# Mutating a minibinder against ArsD

The target is the bacterial arsenite efflux transporter metallochaperone ArsD.

Target sequence: MARLEIFEPARCCPSGVCGTNIDQGLVQFTADLEWVKSRGVEVERYNLAQQPDKFVQSEPVKNAMALAGDKCLPIILADGRIVAQNTYPDRSILARLAGLATE

Starting binder sequence: SRKRMERRVNEALKIIDRYEKKGLISKKLAEKKKSIIKKAFKLAKDENDKKVLAIAIKAILPNLVIEAKQYAKKNN

The two are predicted to dock like this:
């Protein structure tokens, strides 16, 4: 199983709420991450406005942002390697990226 | 440059201080946000570090406005 790190843009609160609006895709992604965590996968989420130090400290994220700005976000790392950019994968893709057994 | 980035950091800290002094955010939140920016600035050494920090600083004001609106709802 891989350790997942999700680096998210600053436009929303850490809970996925964007001002007064709820992004339903982000709500579903949060539920899918909780499911992945329940399967024993380590998951960390970082927001650019809340944990900018984590973005600076990650070489692959820093390099991607130096080229594309925040448009490359979200970025998902699996064991420190970029496995997704600018997309919130669905549950089946997340499971594969985390190295969970497929059934 | 580092001097240019230091000016951006200082301006962001002043904006956060202004929000706290106006009662738009709590003192605890203001101190947390300033600490986060200062820590990121201390860690930002190469040019790519500074680019990432610059992007983060540009995002702080919109995020701070959202938090101030939420704080006002709770204290209204």
């Amino acid at each position: 199983m891989a350790r997942l790190e999700i680096f998210e843009p600053a436009r929303c609160c850490p809970s996925g709420v964007c001002g007064t609006n709820i992004d339903q895709g982000l709500v579903q992604f949060t539920a899918d991450l909780e499911w992945v965590k329940s399967r024993g996968v380590e998951v960390e989420r970082y927001n650019l406005a809340q944990q900018p130090d984590k973005f600076v400290q990650s070489e692959p994220v820093k390099n991607a942002m130096a080229l594309a700005g925040d448009k490359c976000l979200p970025i998902i790392l699996a064991d420190g390697r970029i496995v997704a950019q600018n997309t919130y994968p669905d549950r089946s893709i997340l499971a594969r990226l985390a190295g969970l057994a497929t059934e | 440059s580092r001097k240019r980035m230091e000016r951006r950091v200082n301006e962001a800290l002043k904006i956060i201080d202004r929000y706290e002094k106006k009662g738009l955010i709590s003192k605890k939140l203001a101190e947390k946000k300033k600490s986060i920016i200062k820590k990121a600035f201390k860690l930002a050494k190469d040019e790519n570090d500074k680019k990432v920090l610059a992007i983060a600083i540009k995002a702080i004001l919109p995020n701070l406005v959202i938090e101030a609106k939420q704080y006002a709802k709770k204290n209204n």

All structures and binding outcomes here are computed from modelled interfaces, not measured.

## Round 1: I55V

Problem: What does shortening Ile55, in the binder's third helix, do?

Solution: Predicted binding is reduced. Valine keeps the target's Met65 and Asp70 but trades Gly69 for Leu48, suggesting that this patch suits a longer side chain. The starting design remains the current lead.

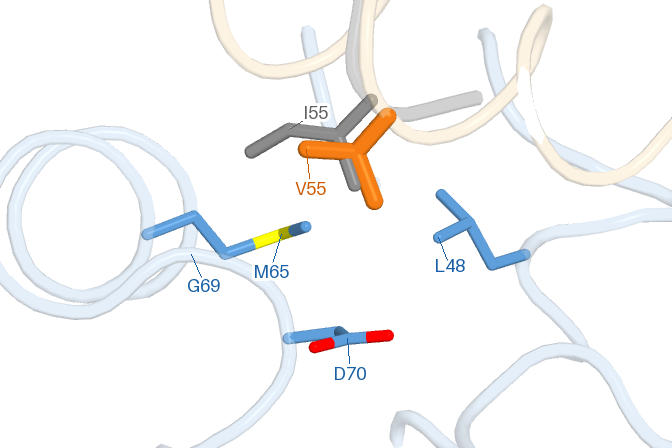
I55V beside target Leu48, Met65, Gly69 and Asp70, with the old side chain gray, the new one orange and target residues blue. These views use one predicted model apiece and draw its polar contacts as dashes; only those that persist from model to model count as bonds in the text.

## Round 2: N63G

Problem: Does Asn63, in the same helix, need its side chain?

Solution: Predicted binding is unchanged. Glycine gives up packing against the target's Ala49 and a hydrogen bond to its Gln50, so these apparently contribute little. Asn63 stays.

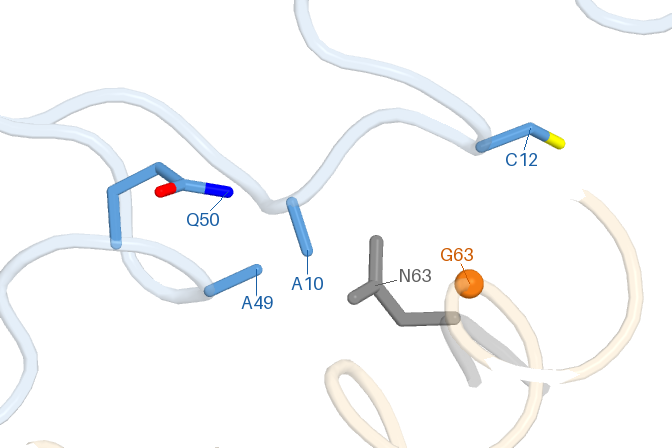
N63G beside target Ala10, Cys12, Ala49 and Gln50.

## Round 3: L43V

Problem: How does valine compare with Leu43 in the binder's second helix?

Solution: L43V is predicted to be advantageous and enters the current lead. Leucine packs only against the target's Gln57, whereas valine also meets Asp53 and Val56. Binder Ala40 gains target Asp53, although binder Asn48 stops packing against target Lys62. The compact side chain probably lets the helices sit more snugly.

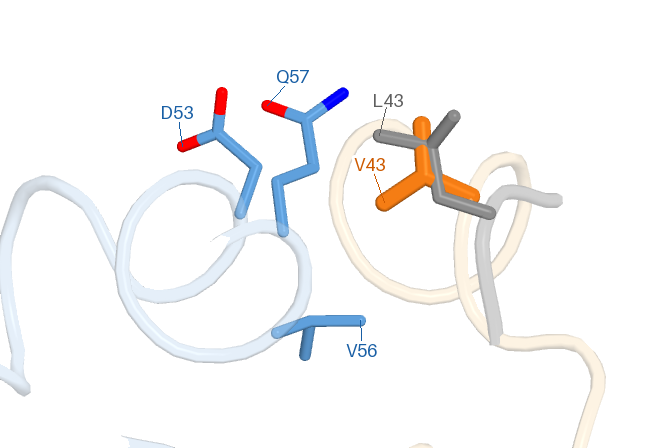
L43V beside target Asp53, Val56 and Gln57.

## Round 4: E6R, A44S, I55M

Problem: What follows from reversing a first-helix charge, adding a loop hydroxyl and placing methionine at 55?

Solution: Predicted binding is improved, and all three mutations join the current lead. Position 6 makes no lasting contact either way, position 44 still grazes the target's Val56, and methionine covers Met65, Gly69 and Asp70 as isoleucine does. These contacts neither explain the gain nor single out a mutation.

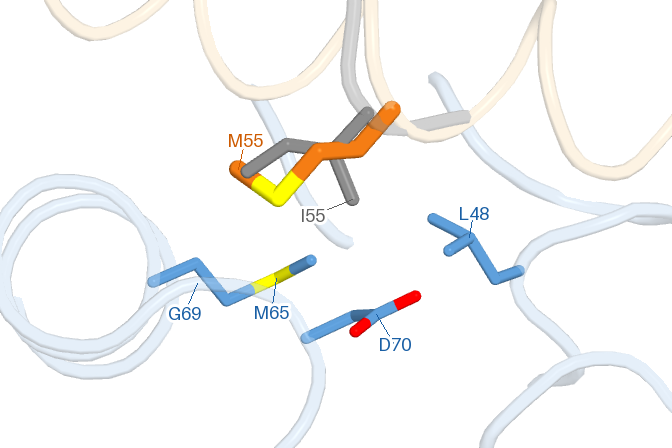
I55M beside target Leu48, Met65, Gly69 and Asp70.

## Round 5: I36P, V52I, N63D

Problem: How does the binder fare with a second-helix proline, plus a larger residue and an acid in the third helix?

Solution: The trio is predicted to be damaging and is dropped. Positions 36 and 52 keep their partners. Asn63, which now hydrogen-bonds to the target's Arg11 backbone, becomes an aspartate that only brushes Cys12 and Cys13, and binder Lys51 loses target Ala66. Proline may also strain its helix, but the causes cannot be separated.

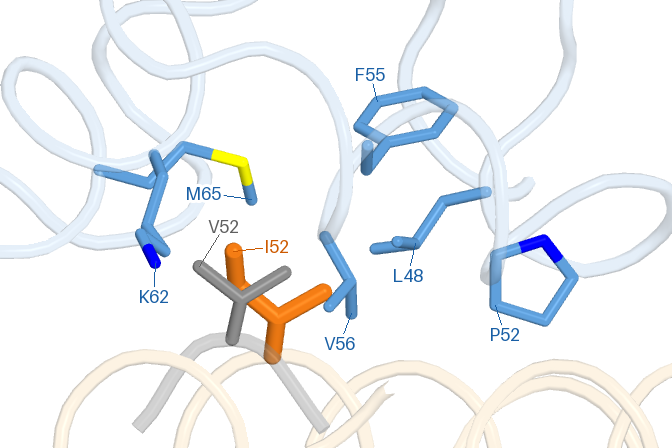
V52I beside target Leu48, Pro52, Phe55, Val56, Lys62 and Met65.

## Round 6: K51Y, E67A

Problem: What happens when two charged third-helix residues become tyrosine and alanine?

Solution: Predicted binding is reduced, so neither is kept. Lys51 packs against the target's Ala66, and tyrosine adds Met65 and Gly69. Position 67 has no stable partner before or after. The contacts leave the loss unexplained.

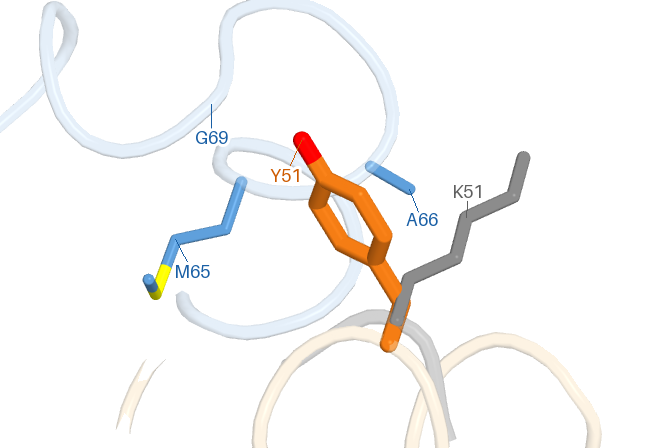
K51Y beside target Met65, Ala66 and Gly69.

## Round 7: I36V, K39D, I60P

Problem: What comes of a shorter side chain and a charge reversal in the second helix, with proline in the third?

Solution: The set is predicted to be severely damaging and is discarded. Lys39's salt bridge to the target's Asp53 gives way to two neighbouring acids, which probably repel. Val36 keeps target Pro52 but loses Gln50, and Pro60 hardly reaches Ala49, where isoleucine packs. Each could contribute.

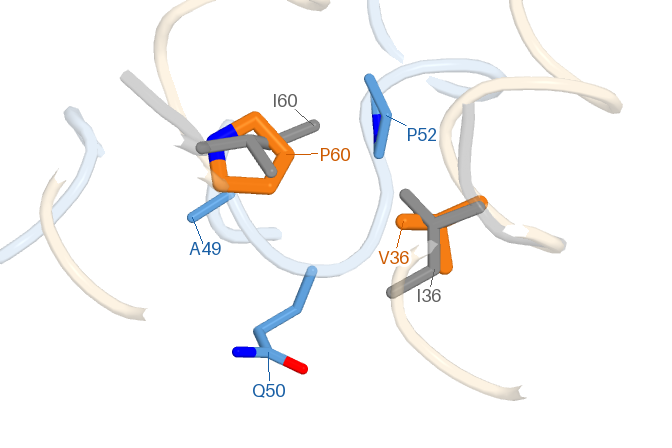
I36V and I60P beside target Ala49, Gln50 and Pro52.

## Round 8: Q70E

Problem: Does an acid in place of third-helix Gln70 matter?

Solution: Q70E is predicted to be tolerated. Glutamine skims the target's Val17 and glutamate packs against it, with no evident benefit. The current lead stands.

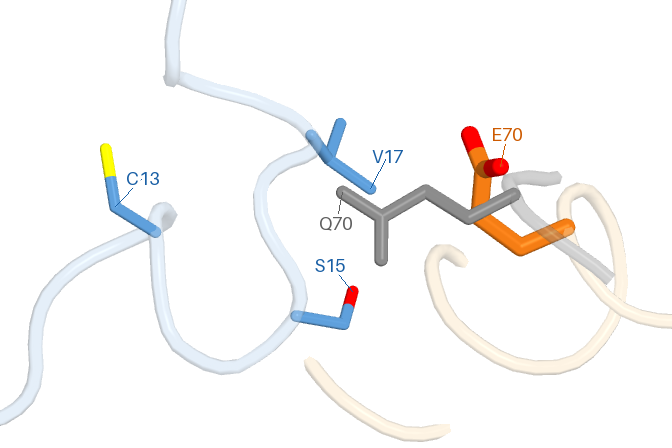
Q70E beside target Cys13, Ser15 and Val17.

## Round 9: D46E, I60W

Problem: What if the binder's loop residue Asp46 and third-helix Ile60 both grow?

Solution: Predicted binding is reduced, and both are rejected. Position 46 loses its salt bridge to the target's Lys62, and position 60 its packing against Ala49. Binder Asn63 picks up Ala49, but binder Asp49 stops packing against Lys62. The larger residues seem to fit poorly, though neither is tested alone.

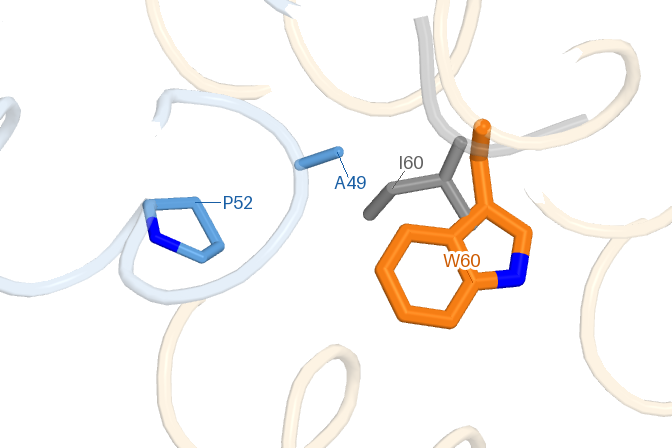
I60W beside target Ala49 and Pro52.

## Round 10: E67D

Problem: What is the effect of shortening the binder's Glu67?

Solution: Predicted binding is unchanged, and Glu67 stays. Neither acid holds a target contact. Binder Asn63 loses its hydrogen bond to the target's Arg11 backbone, suggesting that this bond is dispensable.

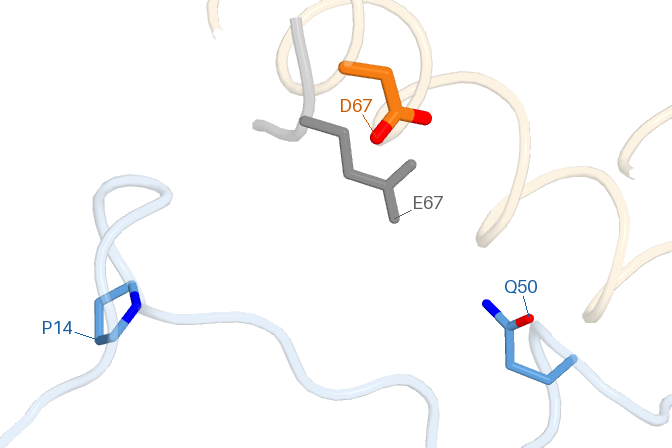
E67D beside target Pro14 and Gln50.

## Round 11: V43T

Problem: Can similarly shaped threonine stand in for the binder's Val43?

Solution: Predicted binding is sharply reduced, so valine stays. Packing against the target's Asp53, Val56 and Gln57 disappears, and binder Ala40, Asp49 and Ile60 each lose a packing contact. Threonine swaps a methyl for a hydroxyl, which is probably costly to bury here.

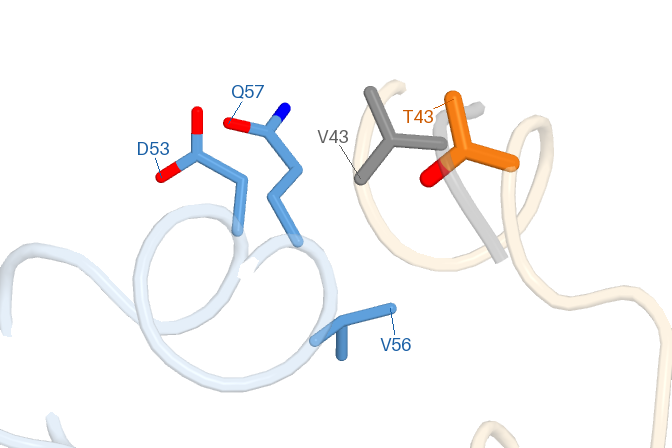
V43T beside target Asp53, Val56 and Gln57.

## Round 12: A59P

Problem: How does the binder's third helix respond to proline at 59?

Solution: The mutation is predicted to be tolerated, but is not adopted. Alanine lightly touches the target's Ala10, Leu48 and Ala49, and proline only Ala10. Binder Asn63 gains target Cys12, perhaps offsetting packing lost by binder Asp49 and Ile60.

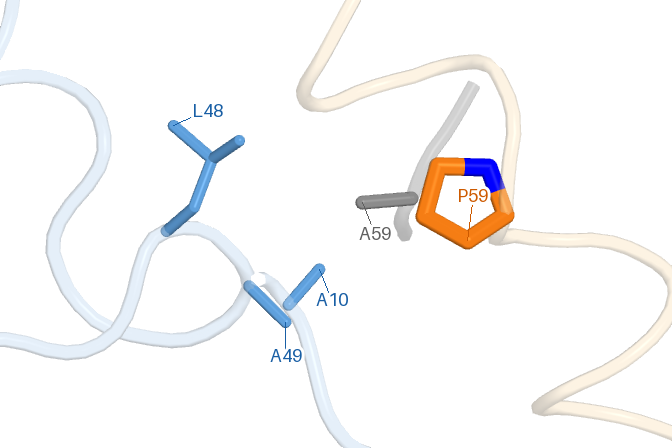
A59P beside target Ala10, Leu48 and Ala49.

## Round 13: V52I, A59D, N63A

Problem: What do isoleucine, aspartate and alanine do together along the third helix?

Solution: They are predicted to be highly damaging and are set aside. Ile52 retains valine's partners, the target's Phe55, Val56, Lys62 and Met65. Asp59 packs against target Ala10 but lies near Asp70, while Ala63 loses the Arg11 hydrogen bond. Binder Ala40, Val43 and Asn48 also shed contacts. Charge repulsion is a plausible but unisolated cause.

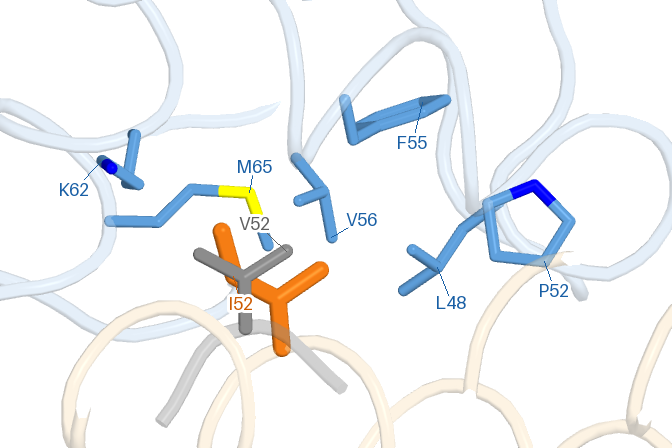
V52I beside target Leu48, Pro52, Phe55, Val56, Lys62 and Met65.

## Round 14: V43A

Problem: What happens when the binder's Val43 shrinks to alanine?

Solution: Predicted binding is reduced, and valine is retained. Alanine loses the target's Asp53 and only grazes Val56 and Gln57. Alongside leucine and threonine, this suggests a site that needs both nonpolar character and valine's size.

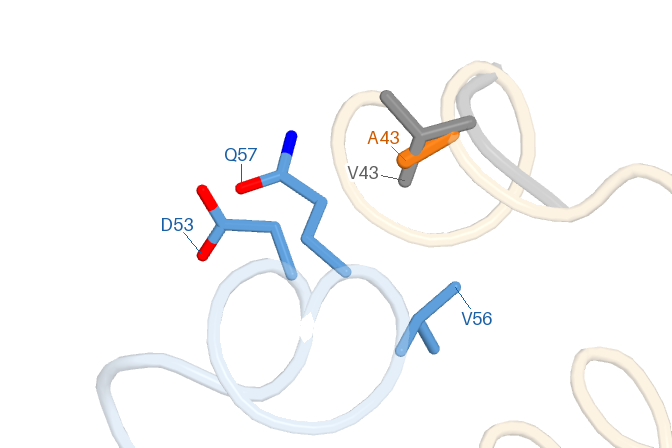
V43A beside target Asp53, Val56 and Gln57.

## Round 15: N63L, Q70E

Problem: How does leucine at binder position 63 fare alongside glutamate at 70?

Solution: The pair is predicted to be advantageous and joins the current lead. Leucine replaces the backbone hydrogen bond with packing against the target's Ala10, Arg11 and Cys12. Position 70 goes from grazing Val17 to no lasting contact. Since Q70E alone is neutral, leucine's nonpolar packing probably supplies the gain.

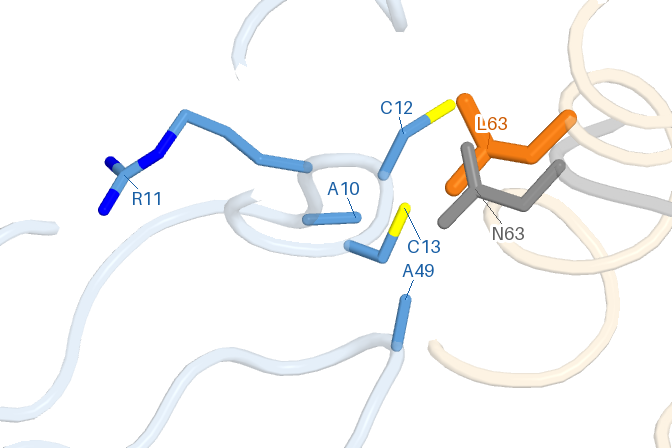
N63L beside target Ala10, Arg11, Cys12, Cys13 and Ala49.

## Round 16: I36Q, M55K, A56F

Problem: What results from a polar residue in the second helix, with a charge and an aromatic ring in the third?

Solution: Predicted binding is greatly reduced, and all three are dropped. The model cannot place the binder reliably, so the new contacts are unknown. In the current lead, Ile36 meets the target's Gln50 and Pro52, Met55 covers Met65, Gly69 and Asp70, and Ala56 sits against Leu48 and Pro52. Lost nonpolar packing or crowding could be responsible.

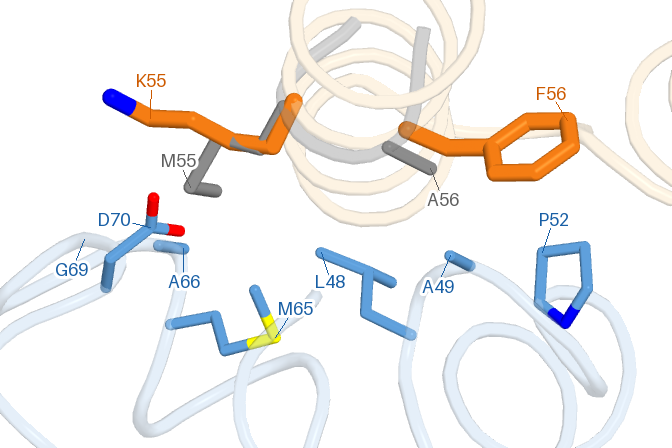
M55K and A56F beside target Leu48, Ala49, Pro52, Met65, Ala66, Gly69 and Asp70.

## Round 17: I66V

Problem: Does trimming third-helix Ile66 make a difference?

Solution: Predicted binding is unchanged. Both residues pack against the target's Cys12, so the extra carbon seems unimportant. Ile66 stays.

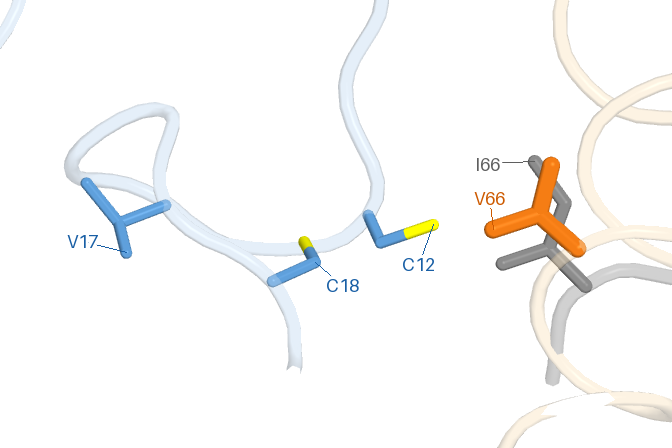
I66V beside target Cys12, Val17 and Cys18.

## Round 18: L63Y

Problem: How does tyrosine compare with the binder's Leu63?

Solution: L63Y is predicted to be damaging, so leucine remains. Tyrosine keeps the target's Arg11 and Cys12 but exchanges Ala10 for Ala49, while binder Asn48 gains a hydrogen bond to target Asn63. The larger, more polar side chain may fit this loop less well.

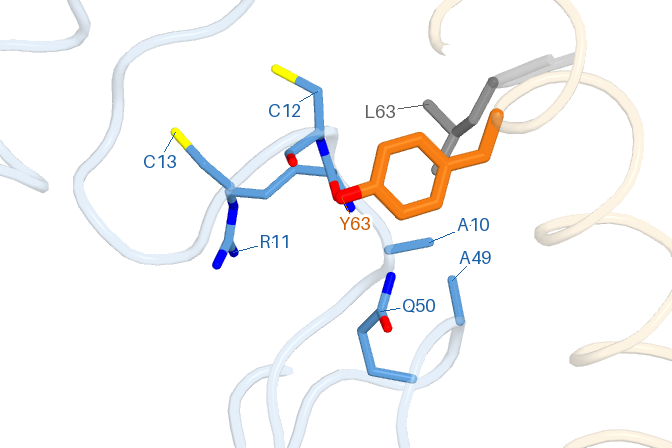
L63Y beside target Ala10, Arg11, Cys12, Cys13, Ala49 and Gln50.

## The final design

The best design comes from round 15 and carries E6R, L43V, A44S, I55M, N63L and Q70E. Its predicted binding is greatly improved over the start, and its interface is modelled with confidence.

Final binder sequence: SRKRMRRRVNEALKIIDRYEKKGLISKKLAEKKKSIIKKAFKVSKDENDKKVLAMAIKAILPLLVIEAKEYAKKNN

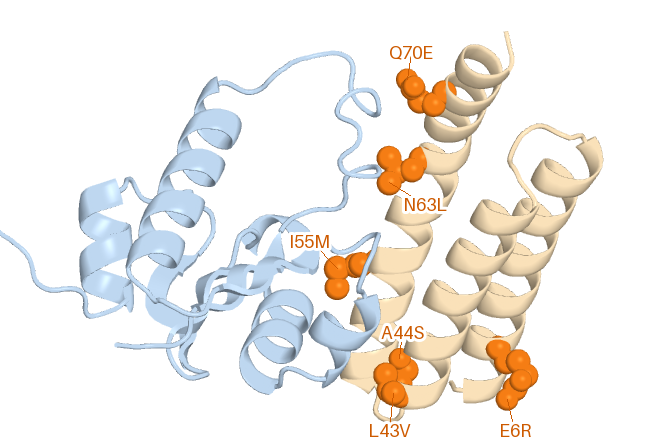
The final complex, with the target pale blue, the binder pale orange and side chains that differ from the start as orange spheres.

## What ArsD wants from a binder

The predictions favor compact nonpolar side chains along the binder's second and third helices. The clearest preferences are valine at 43, against the target's Asp53, Val56 and Gln57, and leucine at 63, against its Ala10, Arg11 and Cys12. Position 55 suits isoleucine or methionine, reaching target Met65, Gly69 and Asp70. Binder Ile36, Ala40, Val52, Ala56 and Ile60 complete the core, though their individual contributions are untested.

Complementary charges accompany this packing: binder Lys39 pairs with target Asp53, and binder Asp46 and Asp49 with target Lys62. Binder positions 66, 67 and 70 accept conservative changes.

The predictions argue against threonine, alanine or leucine at 43, valine at 55 and tyrosine at 63. Less certainly, since the evidence comes from combined mutations, they disfavor acids facing the target's Asp53 or Asp70 and large aromatic rings at binder positions 56 and 60.